Substitutions in a minibinder against UPF0235 protein NIS_1507

The binder covers a lysine-rich surface of UPF0235 protein NIS_1507 from Campylobacterota, formed by helices and a short loop. Lysines offer both a positive tip for salt bridges and a hydrocarbon stem for packing. Every structure and binding outcome described here is computed, not measured.

Target sequence: MWYKIEDDQVHMFIKAQPNASKNKIAGILGDSLKIAIKAPAVEGAANKELVKFLSKTFKVAKSDIVFASGETSKRKHIVMPYNKKIDDFIKELTQ

Starting minibinder, 91 residues: QLTEDEFWDIFVDVEDRLEDEFGVTPAQERRSDRFLKRLYDIIIRRGQDRYGITDAAALEAFLRQQFERFFNELLANGVDADEDALLRELQ

The binder's first helix pairs acids with target lysines: Asp5 with Lys59, Asp13 with Lys52 and Lys56, Asp16 with Lys52, Glu19 with Lys62, and Asp20 with Lys48. Its Trp8 and Val12 add nonpolar contacts, while the second helix meets target Ala61, Lys62 and Ser63. Each trial makes substitutions in the running best, initially this design.

In trial 1, D5E/D13Y renders the modelled binder less sticky toward the target. Both aspartates form salt bridges beforehand, and the variant cannot be placed reliably. Losing the charge between target Lys52 and Lys56 is a plausible cause, though neither substitution is tested alone.

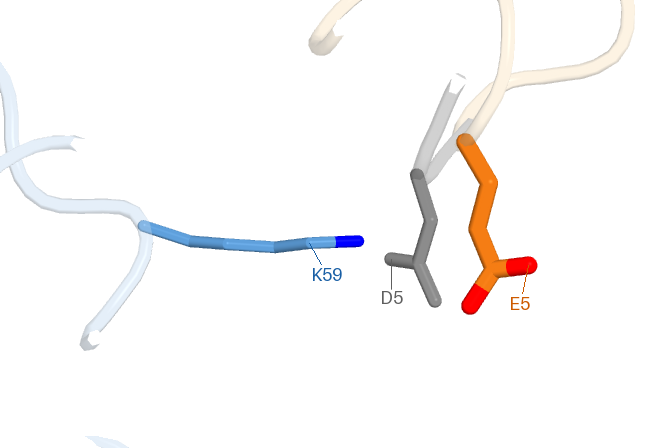
D5E beside target Lys59, with the old side chain gray, the new one orange and target residues blue. Each close-up shows one of several predicted models, with close polar atoms joined by dashes; the text goes by what most predictions agree on, which may be fewer bonds.

Trial 2 makes D16E, which is predicted to leave binding about as it is. The longer acid keeps the packing and salt bridge with target Lys52 but comes near target Glu49, whose like charge may cancel any benefit. Asp16 stays.

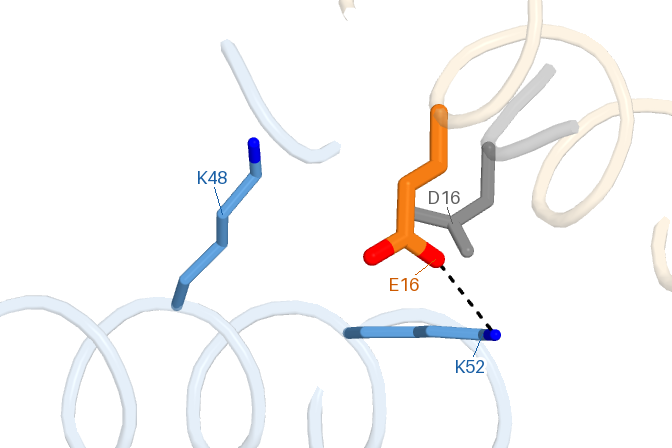
D16E with target Lys48 and Lys52.

For trial 3, our model suggests that W8K/E29Q greatly hinders recognition of the target. Binder Trp8 hydrogen-bonds to the backbone of target Ser55 and lies against loop residues Lys59, Val60 and Ala61, whereas binder Glu29 has no lasting contact. No dependable complex emerges, perhaps because lysine trades a broad ring for a repelling charge.

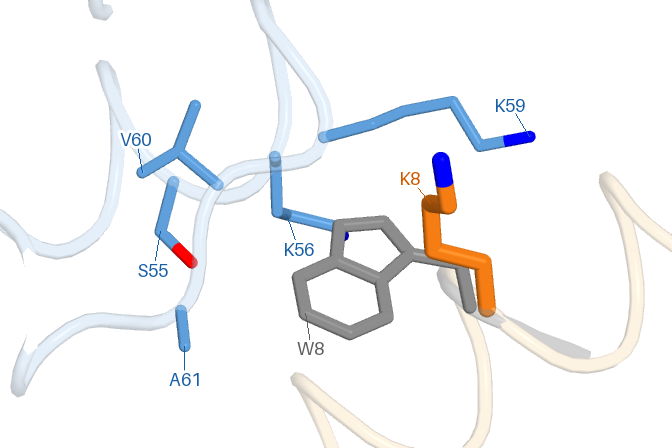
W8K, overlaid on the earlier pose, with target Ser55, Lys59, Val60 and Ala61.

When you put D33N into the binder in trial 4, predicted affinity roughly holds. This second-helix residue exchanges its salt bridge to target Lys62 for packing against Lys62 and Ser63, so its charge seems dispensable. The substitution is not kept.

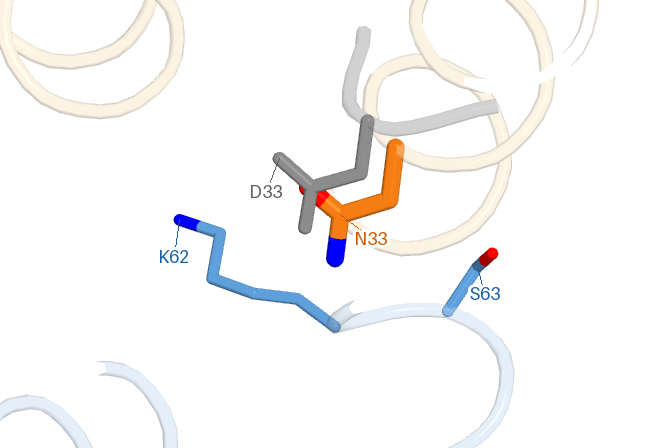
D33N with target Lys62 and Ser63.

Computed binding after E19Y/E68T, trial 5, is about the same, and the running best stands. Tyr19 loses the bridge to target Lys62, and position 68 in the third helix has no steady contact either way. New bridges may compensate: binder Glu15 and Asp16 reach target Lys62, and binder Asp5 reaches target Lys85.

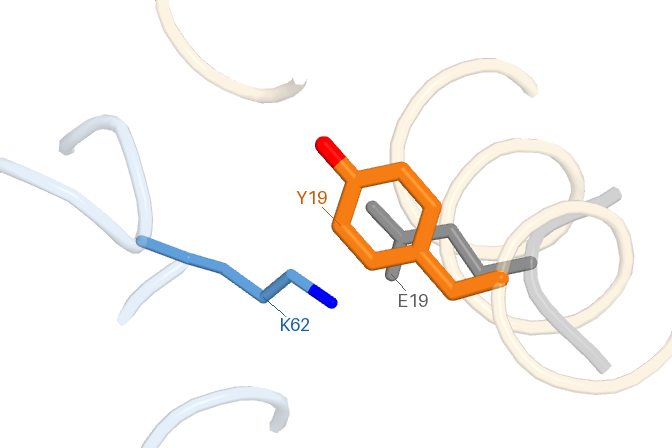
E19Y with target Lys62.

With the running best as the baseline, W8V/D13V in trial 6 sharply lowers predicted affinity. Valine can supply neither tryptophan's side-chain hydrogen bond to target Ser55 nor aspartate's bridges to target Lys52 and Lys56. Either loss could explain why the variant finds no clear binding position.

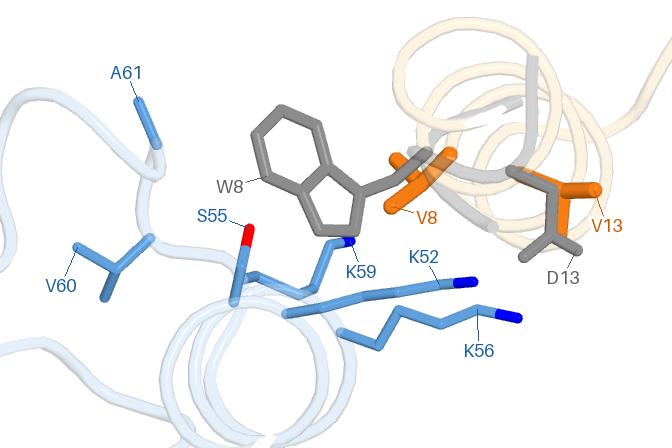
W8V/D13V, overlaid on the earlier pose, with target Lys52, Ser55, Lys56 and Lys59 to Ala61.

In trial 7, W8L/R30S renders the modelled binder far less sticky, with no trustworthy placement. Leucine is hydrophobic but lacks tryptophan's ring and hydrogen-bond donor. Serine is probably too short to copy binder Arg30's hydrogen bond to the backbone of target Ser63, so both may contribute.

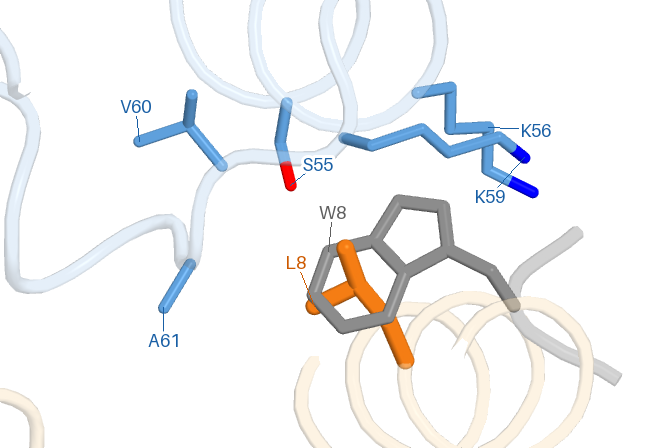
W8L with target Ser55, Lys56, Lys59, Val60 and Ala61.

What E4A/E29Q does to predicted binding in trial 8 is weaken it. Binder Glu4 only grazes target Lys59 and binder Glu29 has no stable partner, so contacts do not explain the result. The variant's placement is uncertain.

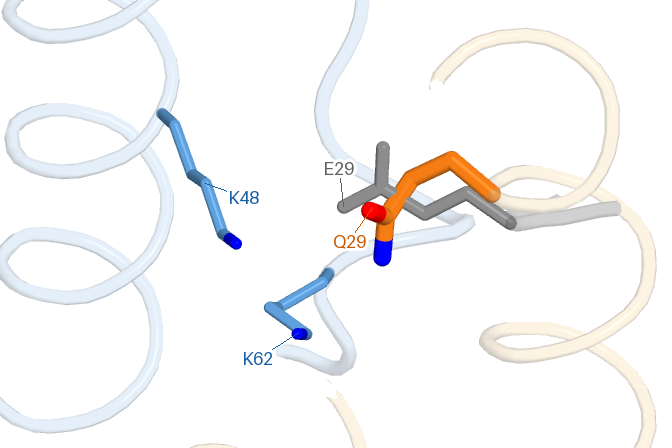
E29Q with target Lys48 and Lys62.

For trial 9, our model suggests that V12W hinders recognition. Binder Val12 rests against target Lys56, and the tryptophan variant has no convincing fit. This spot in the middle of the contact face probably lacks room for a large ring.

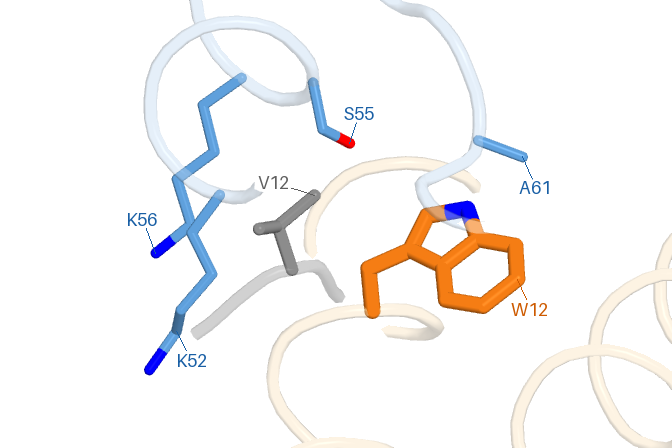
V12W with target Lys52, Ser55, Lys56 and Ala61.

When you put D5Q/V12T into the binder in trial 10, expected affinity falls and the complex becomes uncertain. Glutamine removes the charge paired with target Lys59, while threonine puts a hydroxyl where valine meets target Lys56. Either could be responsible.

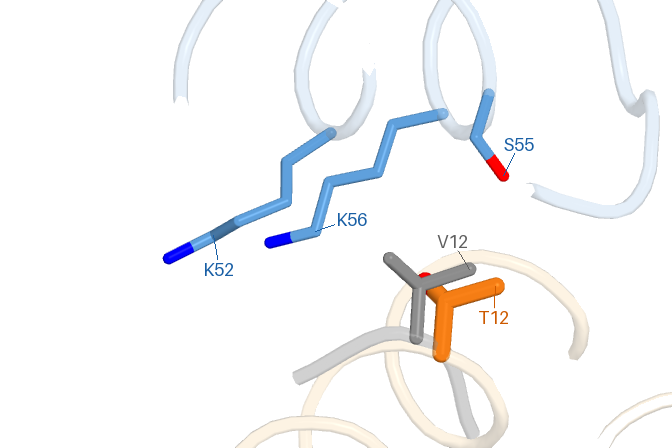
V12T with target Lys52, Ser55 and Lys56.

Computed binding after D5K/R30N, trial 11, is much weaker, without a reliable bound arrangement. Lysine at position 5 would turn attraction to target Lys59 into repulsion, and the shorter asparagine may forfeit the hydrogen bond to target Ser63.

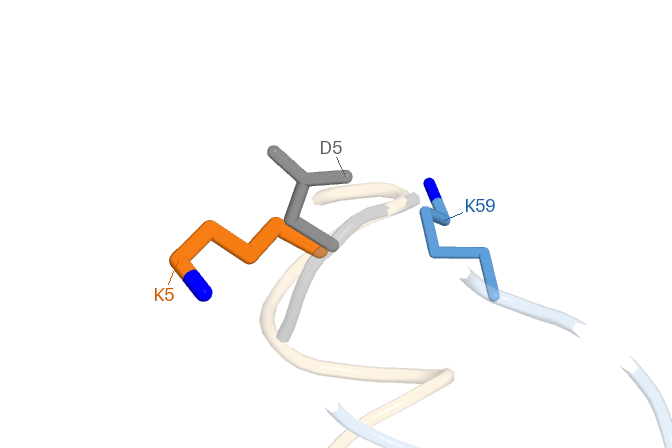
D5K, overlaid on the earlier pose, with target Lys59.

Against the running best, D13E/D33S in trial 12 raises predicted affinity, and both substitutions carry forward. Glu13 keeps the bridges to target Lys52 and Lys56 and now packs against both, while binder Val12 gains contact with Lys52. Ser33 gives up the bridge to target Lys62 and touches Ser63. The longer acid plausibly fits the lysine pair better, but its share of the gain is not isolated.

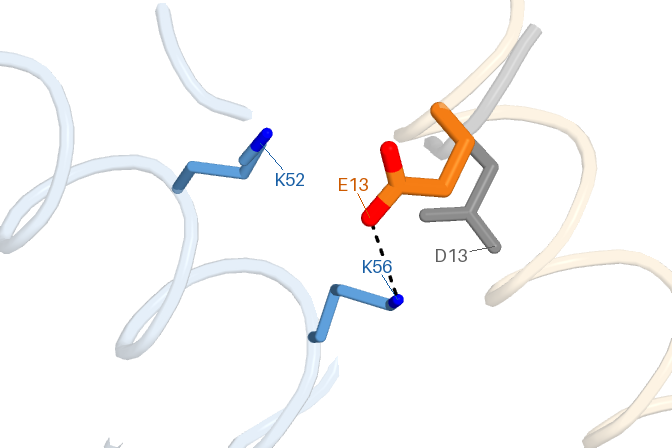
D13E with target Lys52 and Lys56.

In trial 13, E15G renders the modelled binder far less sticky. Glycine removes the side chain that leans on target Lys62, and no clear binding position remains. Its flexibility may also loosen the first helix, which holds most of the interface.

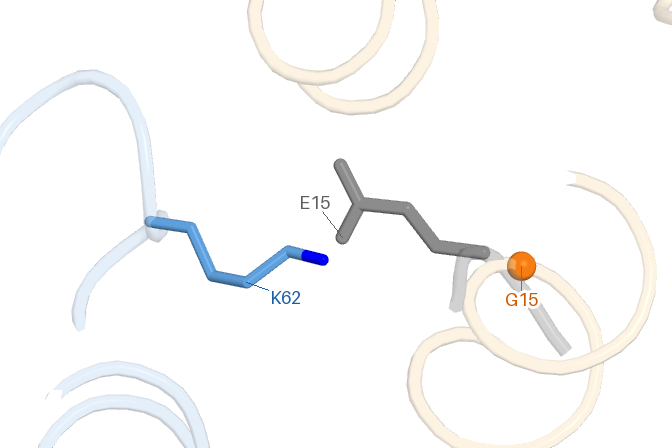
E15G with target Lys62.

Trial 14 makes Q48R, which is predicted to strengthen binding and joins the running best. This binder loop position makes no consistent contact with the target as either glutamine or arginine, so the contacts leave the gain unexplained.

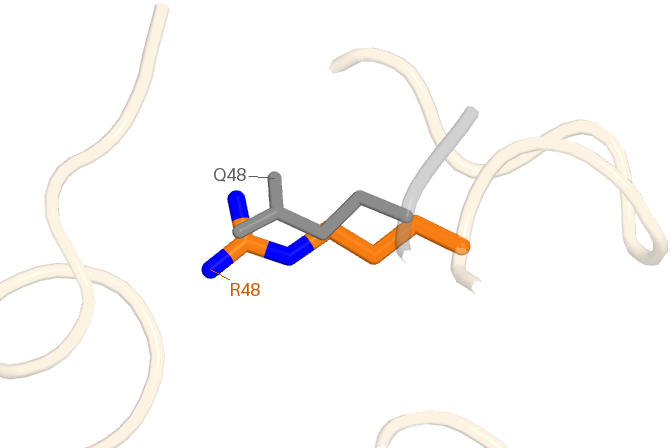
Q48R, with no target residue near enough to draw.

For trial 15, our model suggests that E13W/D20Y greatly hinders recognition. The original acids bridge to target Lys52 and Lys56, and to target Lys48, respectively. Bulky neutral rings cannot form those bridges, which may be why the variant has no dependable placement.

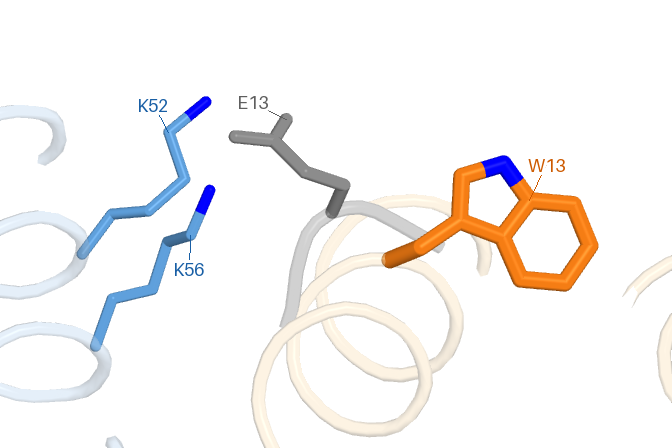
E13W with target Lys52 and Lys56.

When you put E4D/E15D into the binder in trial 16, predicted affinity roughly holds, and neither is kept. Binder Glu4, which by now packs and pairs with target Lys59, loses that contact when shortened. Asp15 swaps packing on target Lys62 for a salt bridge, so the effects may offset each other or both be small.

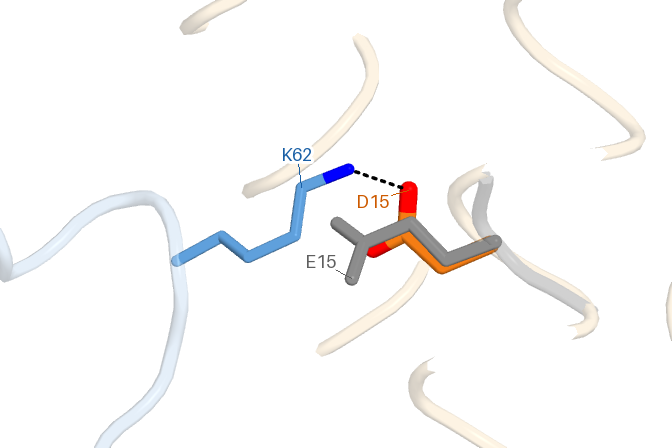
E15D with target Lys62.

Computed binding after E13W/S33E, trial 17, is much weaker, and the complex is poorly defined. Tryptophan again removes the acid serving target Lys52 and Lys56, while glutamate enlarges the residue beside target Ser63. The recurrence of E13W makes it the likelier cause, though it is never tried alone.

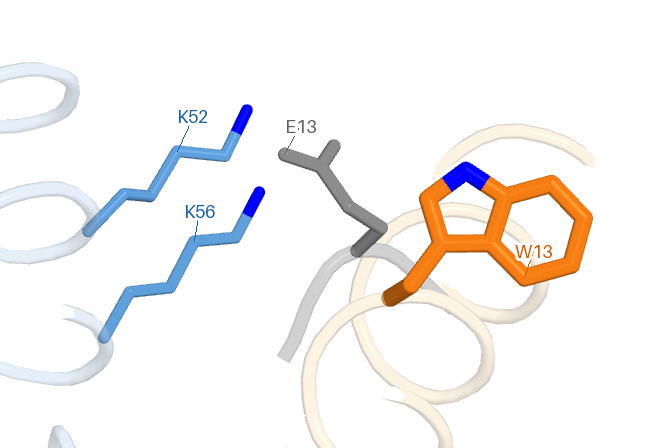
E13W beside target Lys52 and Lys56.

With the running best as the baseline, E4R/D16F in trial 18 raises predicted affinity, and both are kept. Arg4 loses contact with target Lys59. Phe16 gives up aspartate's bridges to target Lys48 and Lys52 and packs against Lys48, Val51, Lys52 and Lys62, while binder Glu29 also gains contact with Lys62. The valine and lysine stems appear to form a nonpolar seat for the ring, although D16F is not tested separately.

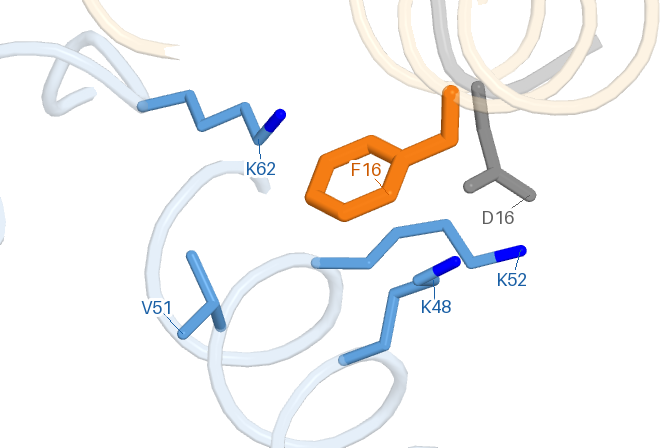
D16F with target Lys48, Val51, Lys52 and Lys62.

The best design overall carries E4R/D13E/D16F/D33S/Q48R. It is predicted to bind far better than the start, with a confidently modelled interface.

Final sequence: QLTRDEFWDIFVEVEFRLEDEFGVTPAQERRSSRFLKRLYDIIIRRGRDRYGITDAAALEAFLRQQFERFFNELLANGVDADEDALLRELQ

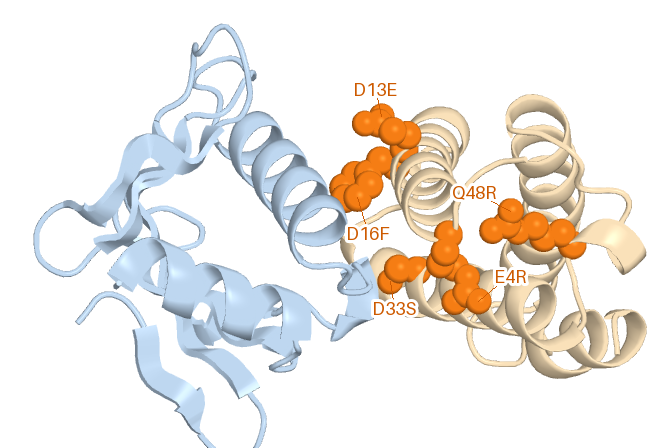
The final complex, with the target pale blue, the binder pale orange and side chains that differ from the start as orange spheres.

Against this target, the predictions favor a helix that engages both the tips and the stems of the lysines. On the binder, that means tryptophan at 8 against the target's Ser55 backbone and Lys59 to Ala61 loop, a compact nonpolar residue such as valine at 12, and phenylalanine at 16 beside target Val51. Acids are favored around this core: at 13 for target Lys52 and Lys56, at 15 for target Lys62, and probably at 5 for target Lys59. Arginine at binder position 48 helps for no evident reason, while the charges at 19 and 33 appear dispensable.

The predictions argue against bulk at 12 and glycine at 15. On the evidence of paired substitutions, they also disfavor replacing Trp8 or Arg30, placing a neutral residue at 13, and removing or reversing the charge at 5.